Side-chain replacements in a minibinder against a DUF4440 domain-containing protein

An arginine on a surface loop is the most distinctive residue of this site on a DUF4440 domain-containing protein from Cytophagales. Near it lie hydrophobic strand residues and a second loop rich in glycine. The binder was a 63-residue minibinder. All structures and binding effects described here were computed, and however plausible they may seem, none was measured.

Target sequence, possibly one domain of the protein: MNPMIIKRRLNLQKAYHACLGAVLAVDSTVTLAQKMDNEMETEIKQAVAIFDQATARRDIETLKSVLHPDYRVTANRFRGTPGTTLITRETYLEMMKDGKIGGTKYEEEFRQISVTGHTAMVDVMLREIGVPAMHKYLFLVQNEKDDWQIISDLPIVIK

Starting binder: PEMTTDDLKEVYAETVTADEFREALRGYDLSEDAIDSLVKIFTEFPFSVSIEYLAAELAKLQQ

Structure prediction before any mutation:
């Protein structure tokens, strides 16, 4: 029996185990991706819940932690008014500190959460007795520490 | 009639648009300048103004 034939068969068996390992690694990777997507969705819901609870308390330091530095509110035809208004994070925090906004403890109904890479979209309905309901589209990004932060906020007041 | 804080809370809870809010305020003893001021505050912030702040402004306008 030629030693070169024995080496070839051993190499083929190694290649078979490598292919099988690659198939199992792909399956494990898909399962891990599904678990990470579910975990990210939970983290995103928690970031939004922390934001809403902080607005109810007017907790500026907590708001700074969950709002991206470039956070913007985009109010388009808000309450039936013409045009589009952009509010910076700085102006939002000043209004909150001054008591002009905030103080409502909303209950959340998450209608949809979509995650792609380090970005997410949230469709959420906010309700509380004594105030009109608010429908929001929120966009979130992961920072360099992989913390989810709200970067865009599009509110719509509804009945 | 003079607008009470409770009246304002009811109007605030039941109105969405500036036009609805303005029309509701016309049921009370408020000048057009006072109504204009309240409507501006009602629409100025993209998150519904706090009812406490709105009530404080109403009180100033009725002094």
């Amino acid at each position: 029996m030629n030693p070169m034939i024995i080496k070839r068969r051993l190499n083929l068996q190694k290649a078979y185990h490598a292919c099988l390992g690659a198939v199992l690694a792909v399956d494990s990777t898909v399962t891990l991706a599904q678990k990470m997507d579910n975990e990210m969705e939970t983290e995103i819901k928690q970031a939004v819940a922390i934001f809403d609870q902080a607005t109810a308390r007017r907790d500026i330091e907590t708001l700074k932690s969950v709002l991206h530095p470039d956070y913007r509110v985009t109010a388009n035809r808000f309450r039936g008014t013409p045009g589009t208004t952009l509010i910076t994070r700085e102006t939002y925090l000043e209004m909150m500190k001054d008591g002009k906004i905030g103080g409502t403890k909303y209950e959340e109904e998450f209608r949809q959460i979509s995650v792609t890479g380090h970005t997410a979209m949230v469709d959420v309905m906010l309700r509380e007795i004594g105030v009109p309901a608010m429908h929001k589209y929120l966009f979130l990004v992961q920072n360099e520490k992989d913390d989810w932060q709200i970067i865009s906020d599009l509110p719509i007041v509804i009945k | 009639p003079e607008m009470t804080t409770d009246d304002l809370k009811e109007v605030y809870a039941e109105t969405v648009t500036a036009d609805e809010f303005r029309e509701a305020l016309r049921g009370y003893d408020l000048s057009e300048d006072a109504i204009d001021s309240l409507v501006k505050i009602f629409t100025e912030f993209p998150f519904s103004v706090s009812i406490e702040y709105l009530a404080a402004e109403l009180a100033k306008l009725q002094q």

In the starting model, the arginine, the target's Arg79, formed hydrogen bonds with binder residues 15, 16, 18 and 48. The binder's loop from Phe45 to Ser50 lay across the target's strands and reached its Gly99 to Ile101 segment. Each trial made two replacements in the binder and was compared with the running best, initially the starting design.

(1) The first trial combined Thr15Arg and Glu52Arg, and the predicted verdict was a greatly impaired binder. No reliable placement on the target emerged. The backbone of Thr15 had been hydrogen bonded to the target's Arg79, and Glu52 had grazed its Arg58. Both replacements thus put positive charge near a target arginine, making repulsion a reasonable inference.

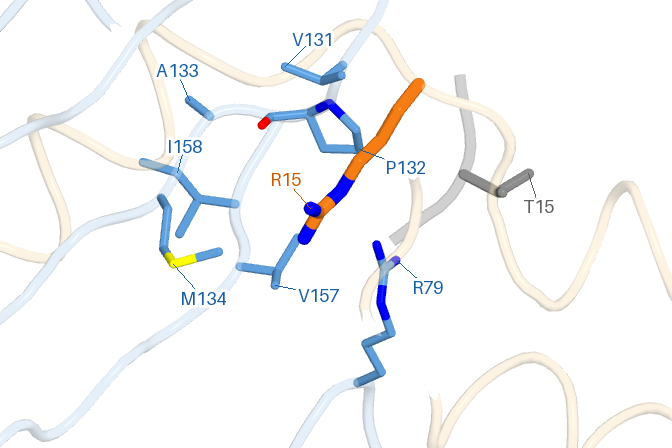
Thr15Arg overlaid on the earlier pose near the target's Arg79, Val131 and Pro132, with the old side chain gray, the new one orange and target residues blue. In every panel, a dashed line is a polar contact in that particular model; some don't hold up in repeat predictions, and the text doesn't count them.

(2) Pro46Trp with Val49Asp had an unfavorable effect on predicted binding. Pro46 had rested on the target's Val73, Ala75 and Ile87; tryptophan kept only Val73 and reached Tyr92 and Ile101 instead. Asp49 met the target's Gly102 and Thr104, where valine had only brushed Lys100. The binder's Phe47 lost the target's Tyr92, and Ser50 lost both hydrogen bonds, suggesting that the new contacts came at the expense of the loop's fit.

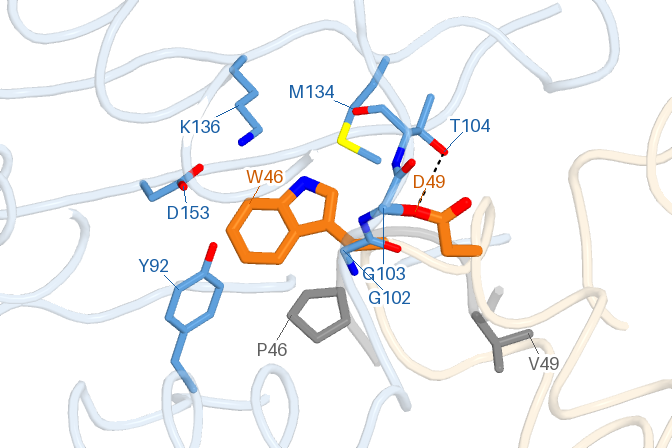
Pro46Trp and Val49Asp, with the old binder overlaid on the new pose, near the target's Tyr92, Gly102 and Thr104.

(3) When Pro46Asn and Phe47Gly were examined, the result was a large predicted loss relative to the running best. The complex could not be modelled with confidence. Phe47 had touched the target's Val73, Tyr92, Lys136 and Asp153, contacts that glycine has no side chain to make. Removing the proline as well probably left the loop both less hydrophobic and more flexible.

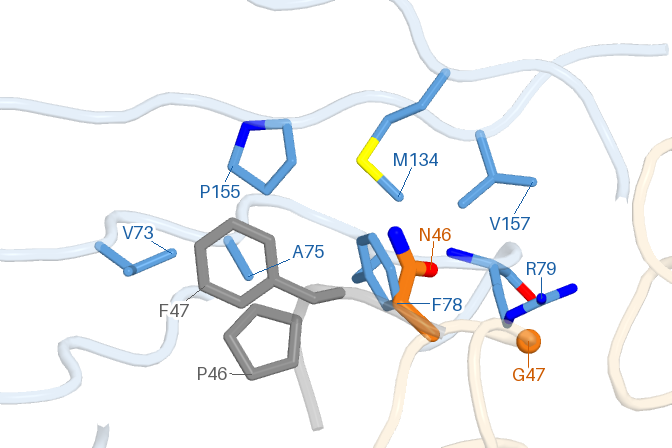
Pro46Asn and Phe47Gly overlaid on the earlier pose near the target's Val73, Ala75 and Phe78.

(4) For the binder in complex with the target, Glu14Asp with Pro46Gly was predicted to reduce affinity sharply. The binding position was again uncertain. Glu14 had made only glancing contact with the target's Lys159, and aspartate preserved its charge. The likelier cause was therefore the exchange of proline, which restrains the backbone and covered a hydrophobic patch, for flexible glycine.

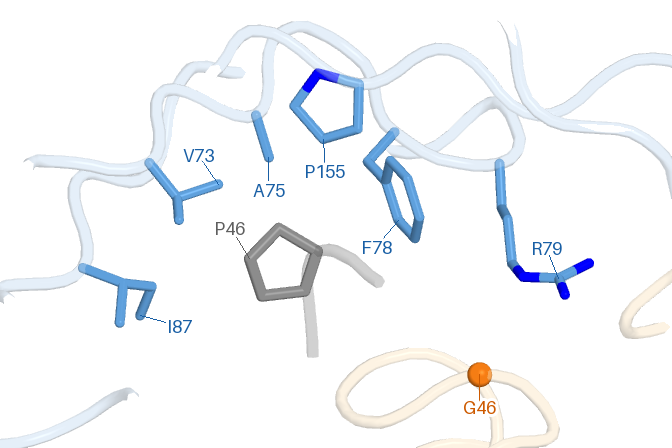
Pro46Gly overlaid on the earlier pose near the target's Val73, Ala75 and Ile87.

(5) With Tyr12Phe and Thr43Asn in place, predicted binding fell steeply. Phe12 lay against the target's Val131 and Pro132 just as tyrosine had. Asn43 retained little of threonine's contact with the target's Thr81, while the binder's Ser50 gained a hydrogen bond to the target's Arg58. These modest differences did not explain so large a fall.

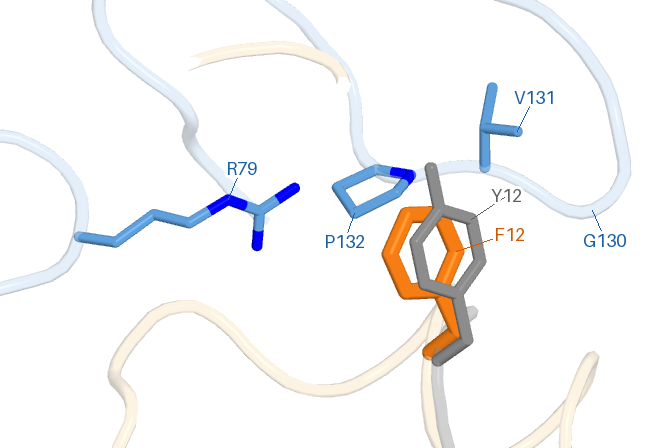
Tyr12Phe beside the target's Gly130, Val131 and Pro132.

(6) The computed verdict on Pro46Leu with Ser50Asn was a much poorer binder. Leucine kept the target's Ala75 and Ile87 but exchanged Val73 for Phe78. Asn50 still bonded to the backbone of the target's Gly99 and added a bond to Arg58, yet lost serine's backbone pairing with Lys100 and its contact with Ile101. Hydrophobic character at position 46 was apparently not enough to preserve the loop's arrangement in this pair.

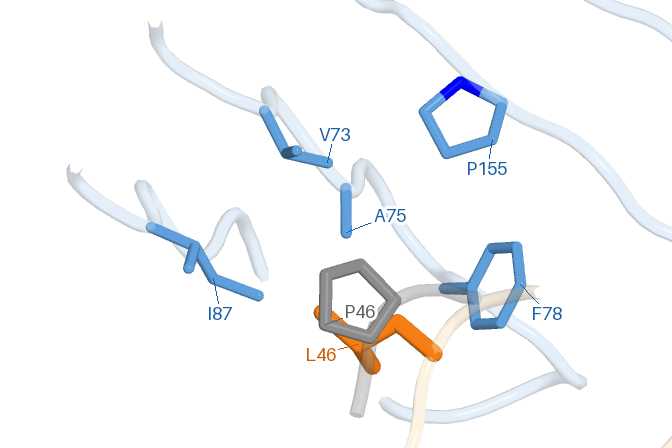
Pro46Leu among the target's Val73, Ala75, Phe78 and Ile87.

(7) Phe45Tyr with Ser48Gly had a favorable effect on predicted binding, and the variant became the running best. Tyrosine kept the ring against the target's Met95, Lys100 and Ile101. Gly48 gave up serine's hydrogen bond to Arg79 and lightly touched the target's Phe78, Lys100, Ile101 and Met134. The binder's Glu52 also gained a salt bridge with the target's Arg58. Glycine may have let the loop settle more comfortably, although the two replacements were not tested apart.

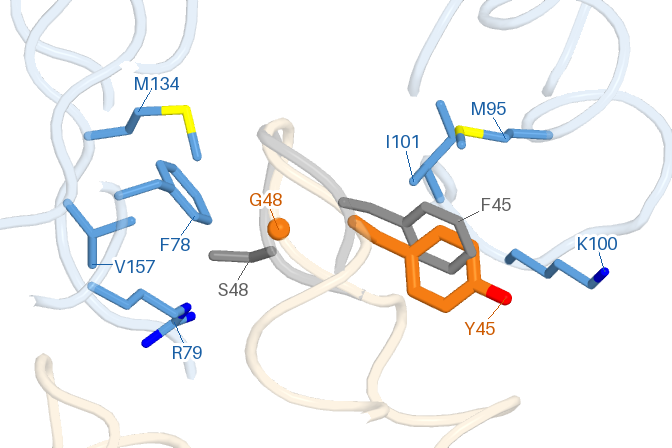
Phe45Tyr and Ser48Gly near the target's Phe78, Arg79, Met95, Lys100 and Ile101.

(8) Examination of Tyr45Lys with Tyr53Arg gave a severe predicted loss relative to the new running best. No dependable model of the complex resulted. Both tyrosines had leaned on the target's Lys100, and Tyr45 also on Met95 and Ile101. An aromatic ring can lie along the hydrocarbon stem of a lysine, whereas two flexible, positive side chains would probably fit less well and repel its tip.

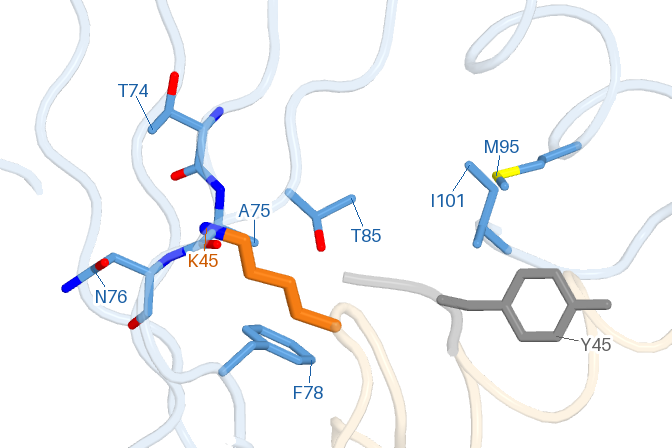
Tyr45Lys overlaid on the earlier pose near the target's Phe78, Met95 and Ile101.

(9) Tyr45Glu with Val49Glu was a strongly affinity-reducing change in the predictions. The binder found no convincing position. Both original residues had been near the target's Lys100, Val49 only marginally, so negative charge might have seemed suitable. Taken with the preceding trial, the result suggested that the target's Met95 and Ile101 favor a ring at position 45 over a charge of either sign.

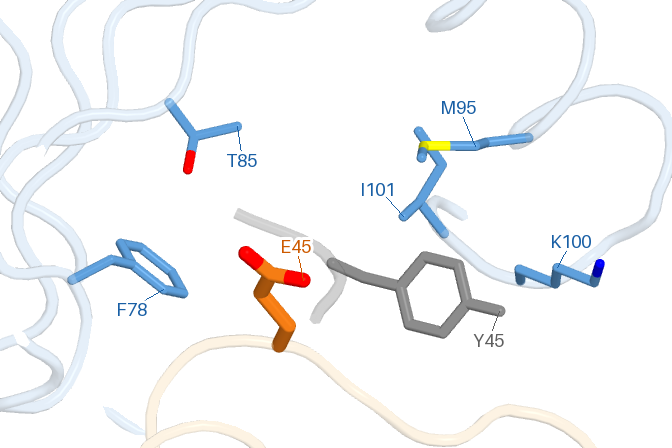
Tyr45Glu overlaid on the earlier pose near the target's Met95, Lys100 and Ile101.

(10) With Glu14Pro and Phe42Leu in place, modelled binding dropped markedly. Leu42 still touched the target's Arg79, but Pro14 made no consistent contact where glutamate had grazed Lys159. The whole binder shifted, and its Pro46 lost the target's Ile87. Proline may have distorted the end of the first helix, or the smaller leucine may have altered the binder's seating.

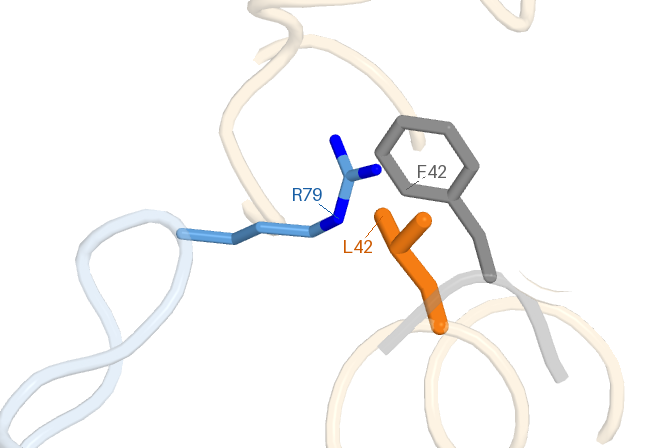
Phe42Leu beside the target's Arg79.

(11) For Thr15Tyr with Phe47Asp, the predicted verdict was an improved binder, and both replacements were carried forward. Tyr15 lost the backbone hydrogen bond to the target's Arg79 and only skimmed that residue and Pro132. Phe47 had by then been resting on the target's Val73 and Tyr92. Aspartate gave up Val73, but stayed against Tyr92, hydrogen bonded to it and formed a salt bridge with Lys136. These polar partners plausibly outweighed the like charge of the target's nearby Asp153, though a contribution from Tyr15 could not be excluded.

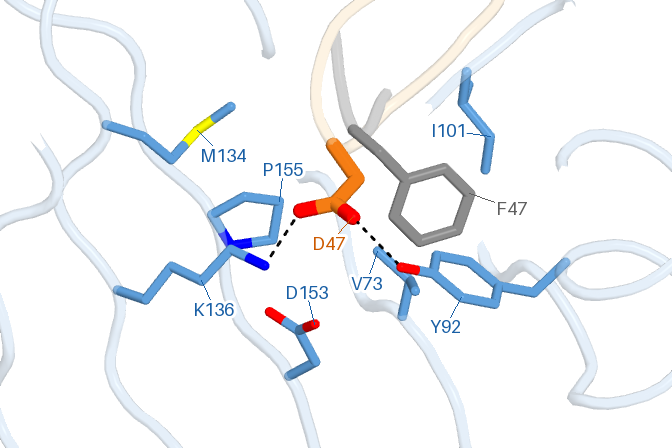
Phe47Asp among the target's Val73, Tyr92, Lys136 and Asp153.

(12) The computed effect of Val16Asn with Thr17Ser was highly unfavorable for binding. Val16 had covered the target's Val157, Ile158 and Lys159 while its backbone bonded to Arg79; asparagine retained only the Lys159 contact. Ser17, lacking threonine's methyl group, merely brushed the target's Arg79 and Gly80. The pair appeared to loosen a stretch that joined hydrophobic contact to backbone hydrogen bonding.

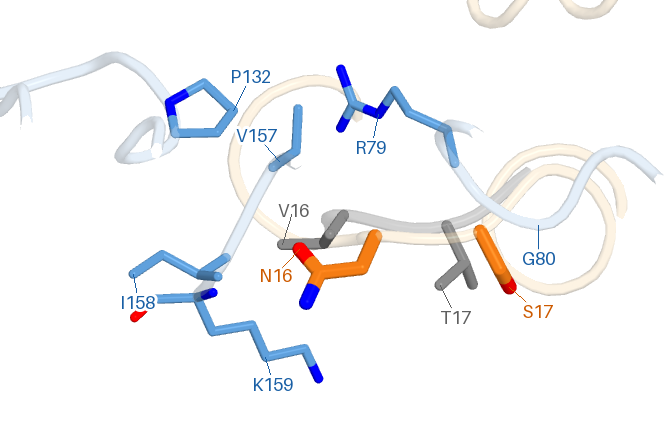
Val16Asn and Thr17Ser near the target's Arg79, Val157, Ile158 and Lys159.

(13) Binding was next examined for Ala18Leu with Val49Asn, and the prediction was a loss relative to the running best. Leu18 preserved the backbone pairing with the target's Arg79 and added contacts with Gly80 and Thr81. Asn49, like valine, stayed at the margin of the interface. The binder's Glu14 gained a salt bridge to the target's Lys159, and Tyr15 a backbone bond to Arg79. The contacts, mostly gains, did not account for the decline.

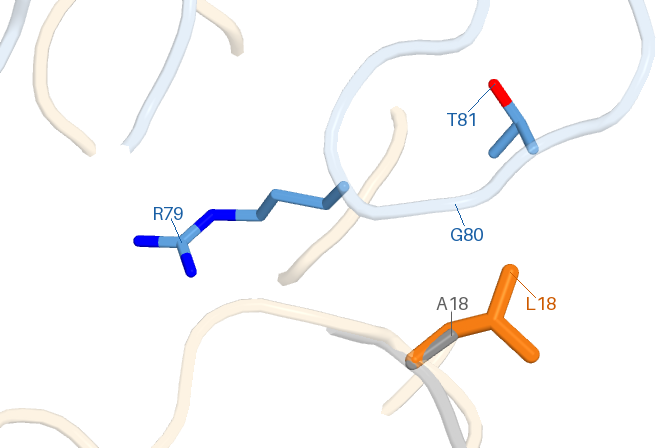
Ala18Leu beside the target's Arg79, Gly80 and Thr81.

(14) In the modelled complex, Ala13Tyr with Phe42Glu was an affinity-reducing change. Tyrosine extended alanine's contact with the target's Gly130 to Val131 and Pro132. Glu42 remained against the target's Arg79 and formed a salt bridge with it, and the binder's Glu14 formed another with Lys159. The interface again offered no explanation, although Phe42 may have supported the binder's own fold in a way that neither leucine nor glutamate could.

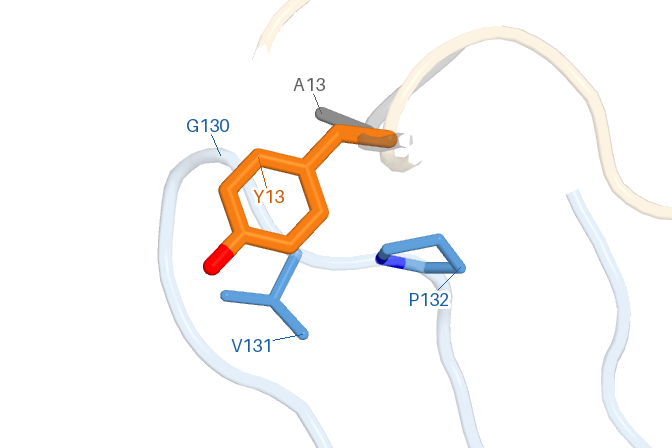
Ala13Tyr beside the target's Gly130, Val131 and Pro132.

(15) With Thr17Ser and Pro46Asp in place, predicted binding fell. Serine again weakened the contact with the target's Arg79. Aspartate touched the target's Ala75 and Ile87, as proline did in the running best, but those side chains offer a carboxylate no polar partner. This may explain why aspartate fared differently here than at position 47, although Ser17 could share the responsibility.

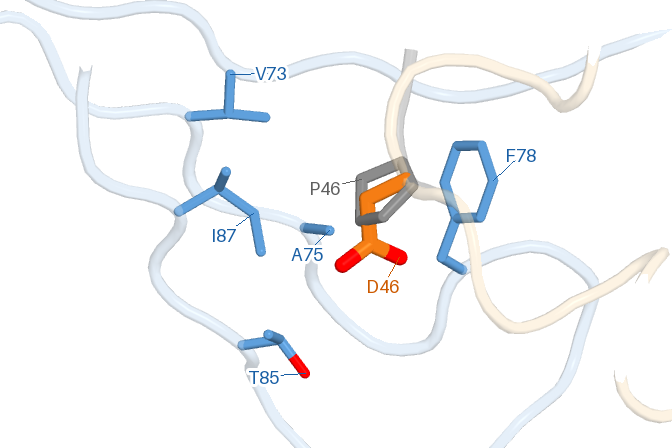
Pro46Asp near the target's Val73, Ala75 and Ile87.

(16) Thr17Ser with Tyr53Ser was judged a greatly impaired binder in the prediction. Its placement on the target was unresolved. Thr17 had lain against the target's Arg79 and Tyr53 against its Lys100, so the pair trimmed side chains at two separate parts of the interface. Since Thr17Ser had accompanied a milder loss in the previous trial, removal of the ring at position 53 probably contributed.

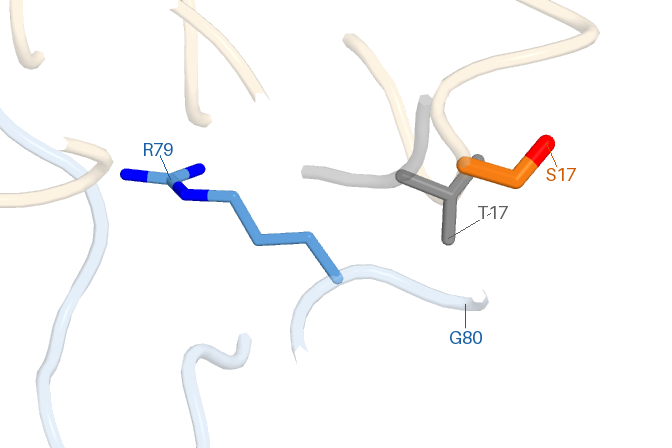
Thr17Ser overlaid on the earlier pose near the target's Arg79 and Gly80.

(17) The effect of Tyr45Asp with Pro46Glu on predicted binding was strongly unfavorable. No trustworthy arrangement of the two proteins was obtained. The original residues had together covered the target's Ala75, Ile87, Met95, Lys100 and Ile101. Two carboxylates would be costly to bury on this largely nonpolar surface, and with the binder's Asp47 they made three consecutive negative charges.

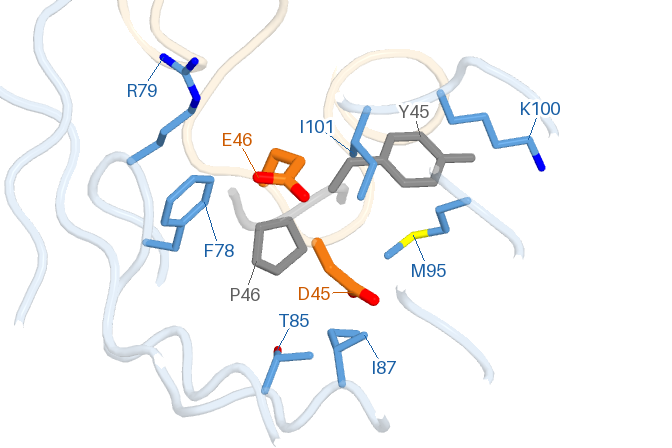
Tyr45Asp and Pro46Glu overlaid on the earlier pose near the target's Ile87, Met95 and Ile101.

(18) For Ser50Asn with Tyr53Phe, the predicted result was approximate parity, and the running best was retained. Asn50 kept the backbone pairing with the target's Lys100 and the contact with Ile101, while its other hydrogen bond moved from the backbone of Gly99 to that of Gly102. Phe53 lay on Lys100 as tyrosine had, suggesting that the hydroxyl was dispensable. The tolerance of asparagine here also pointed toward Pro46Leu in trial 6, although the surrounding sequence differed.

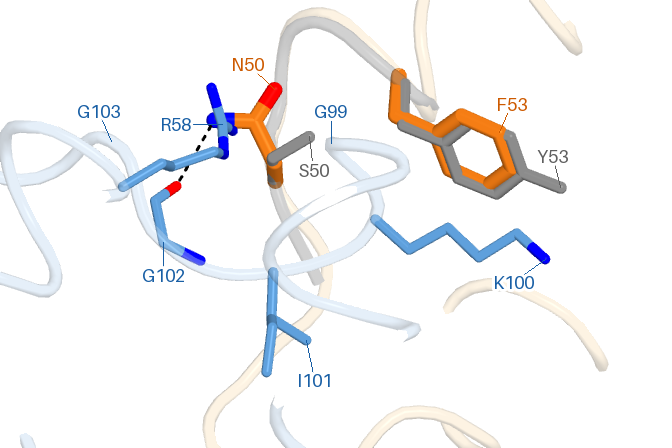
Ser50Asn and Tyr53Phe near the target's Gly99, Lys100, Ile101 and Gly102.

(19) Asp47Thr with Val49Phe was predicted to reduce affinity substantially. Threonine touched the target's Val73 and Tyr92 and hydrogen bonded to Lys136, but lost the salt bridge and the bond to Tyr92. Phe49 made only faint contacts with the target's Lys100 to Gly102 and Thr104. New backbone bonds, from the binder's Tyr15 to the target's Arg79 and from Gly48 to Gly102, did not compensate. The result was consistent with a useful charge at position 47, though the bulk of Phe49 may also have mattered.

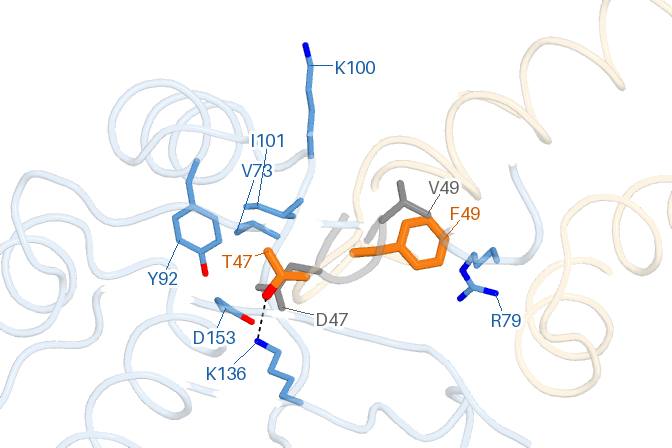
Asp47Thr and Val49Phe near the target's Tyr92, Lys100, Lys136 and Asp153.

The best design overall was that of trial 11, which carried Thr15Tyr, Phe45Tyr, Phe47Asp and Ser48Gly. It was predicted to bind far better than the starting design, and its interface was modelled with confidence.

Final binder: PEMTTDDLKEVYAEYVTADEFREALRGYDLSEDAIDSLVKIFTEYPDGVSIEYLAAELAKLQQ

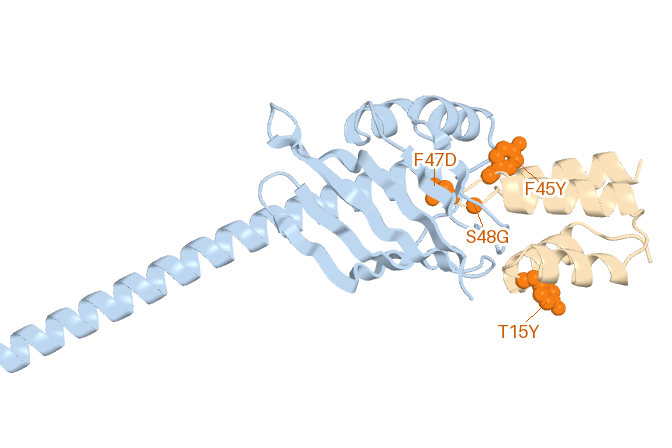
The whole final complex, with the target pale blue, the binder pale orange and the side chains that differ from the start as orange spheres.

Because every replacement had a partner, the preferences of single positions remain inferences. The predictions favored a binder that held the target's Arg79 through the backbones of Val16 and Ala18, with Thr17 and Phe42 alongside and the nonpolar Val16 covering the target's Val157 and Ile158. In the binder's other contact loop, they favored an aromatic ring at 45 against the target's Met95 and Ile101, proline at 46 over Ala75 and Ile87, aspartate at 47 facing Tyr92 and Lys136, and glycine at 48. A small polar residue at 50 and an aromatic ring at 53 suited the target's Lys100 and its neighbors.

The predictions disfavored variants that put charge at 45, replaced Pro46 or Val49, shortened Thr17, removed the ring at 42 or 53, or placed arginines near the target's own. Extra contacts were no guarantee of better predicted binding. The favored design kept nonpolar side chains on nonpolar surface and placed its one new charge where the target offered both a hydrogen bond and an opposite charge.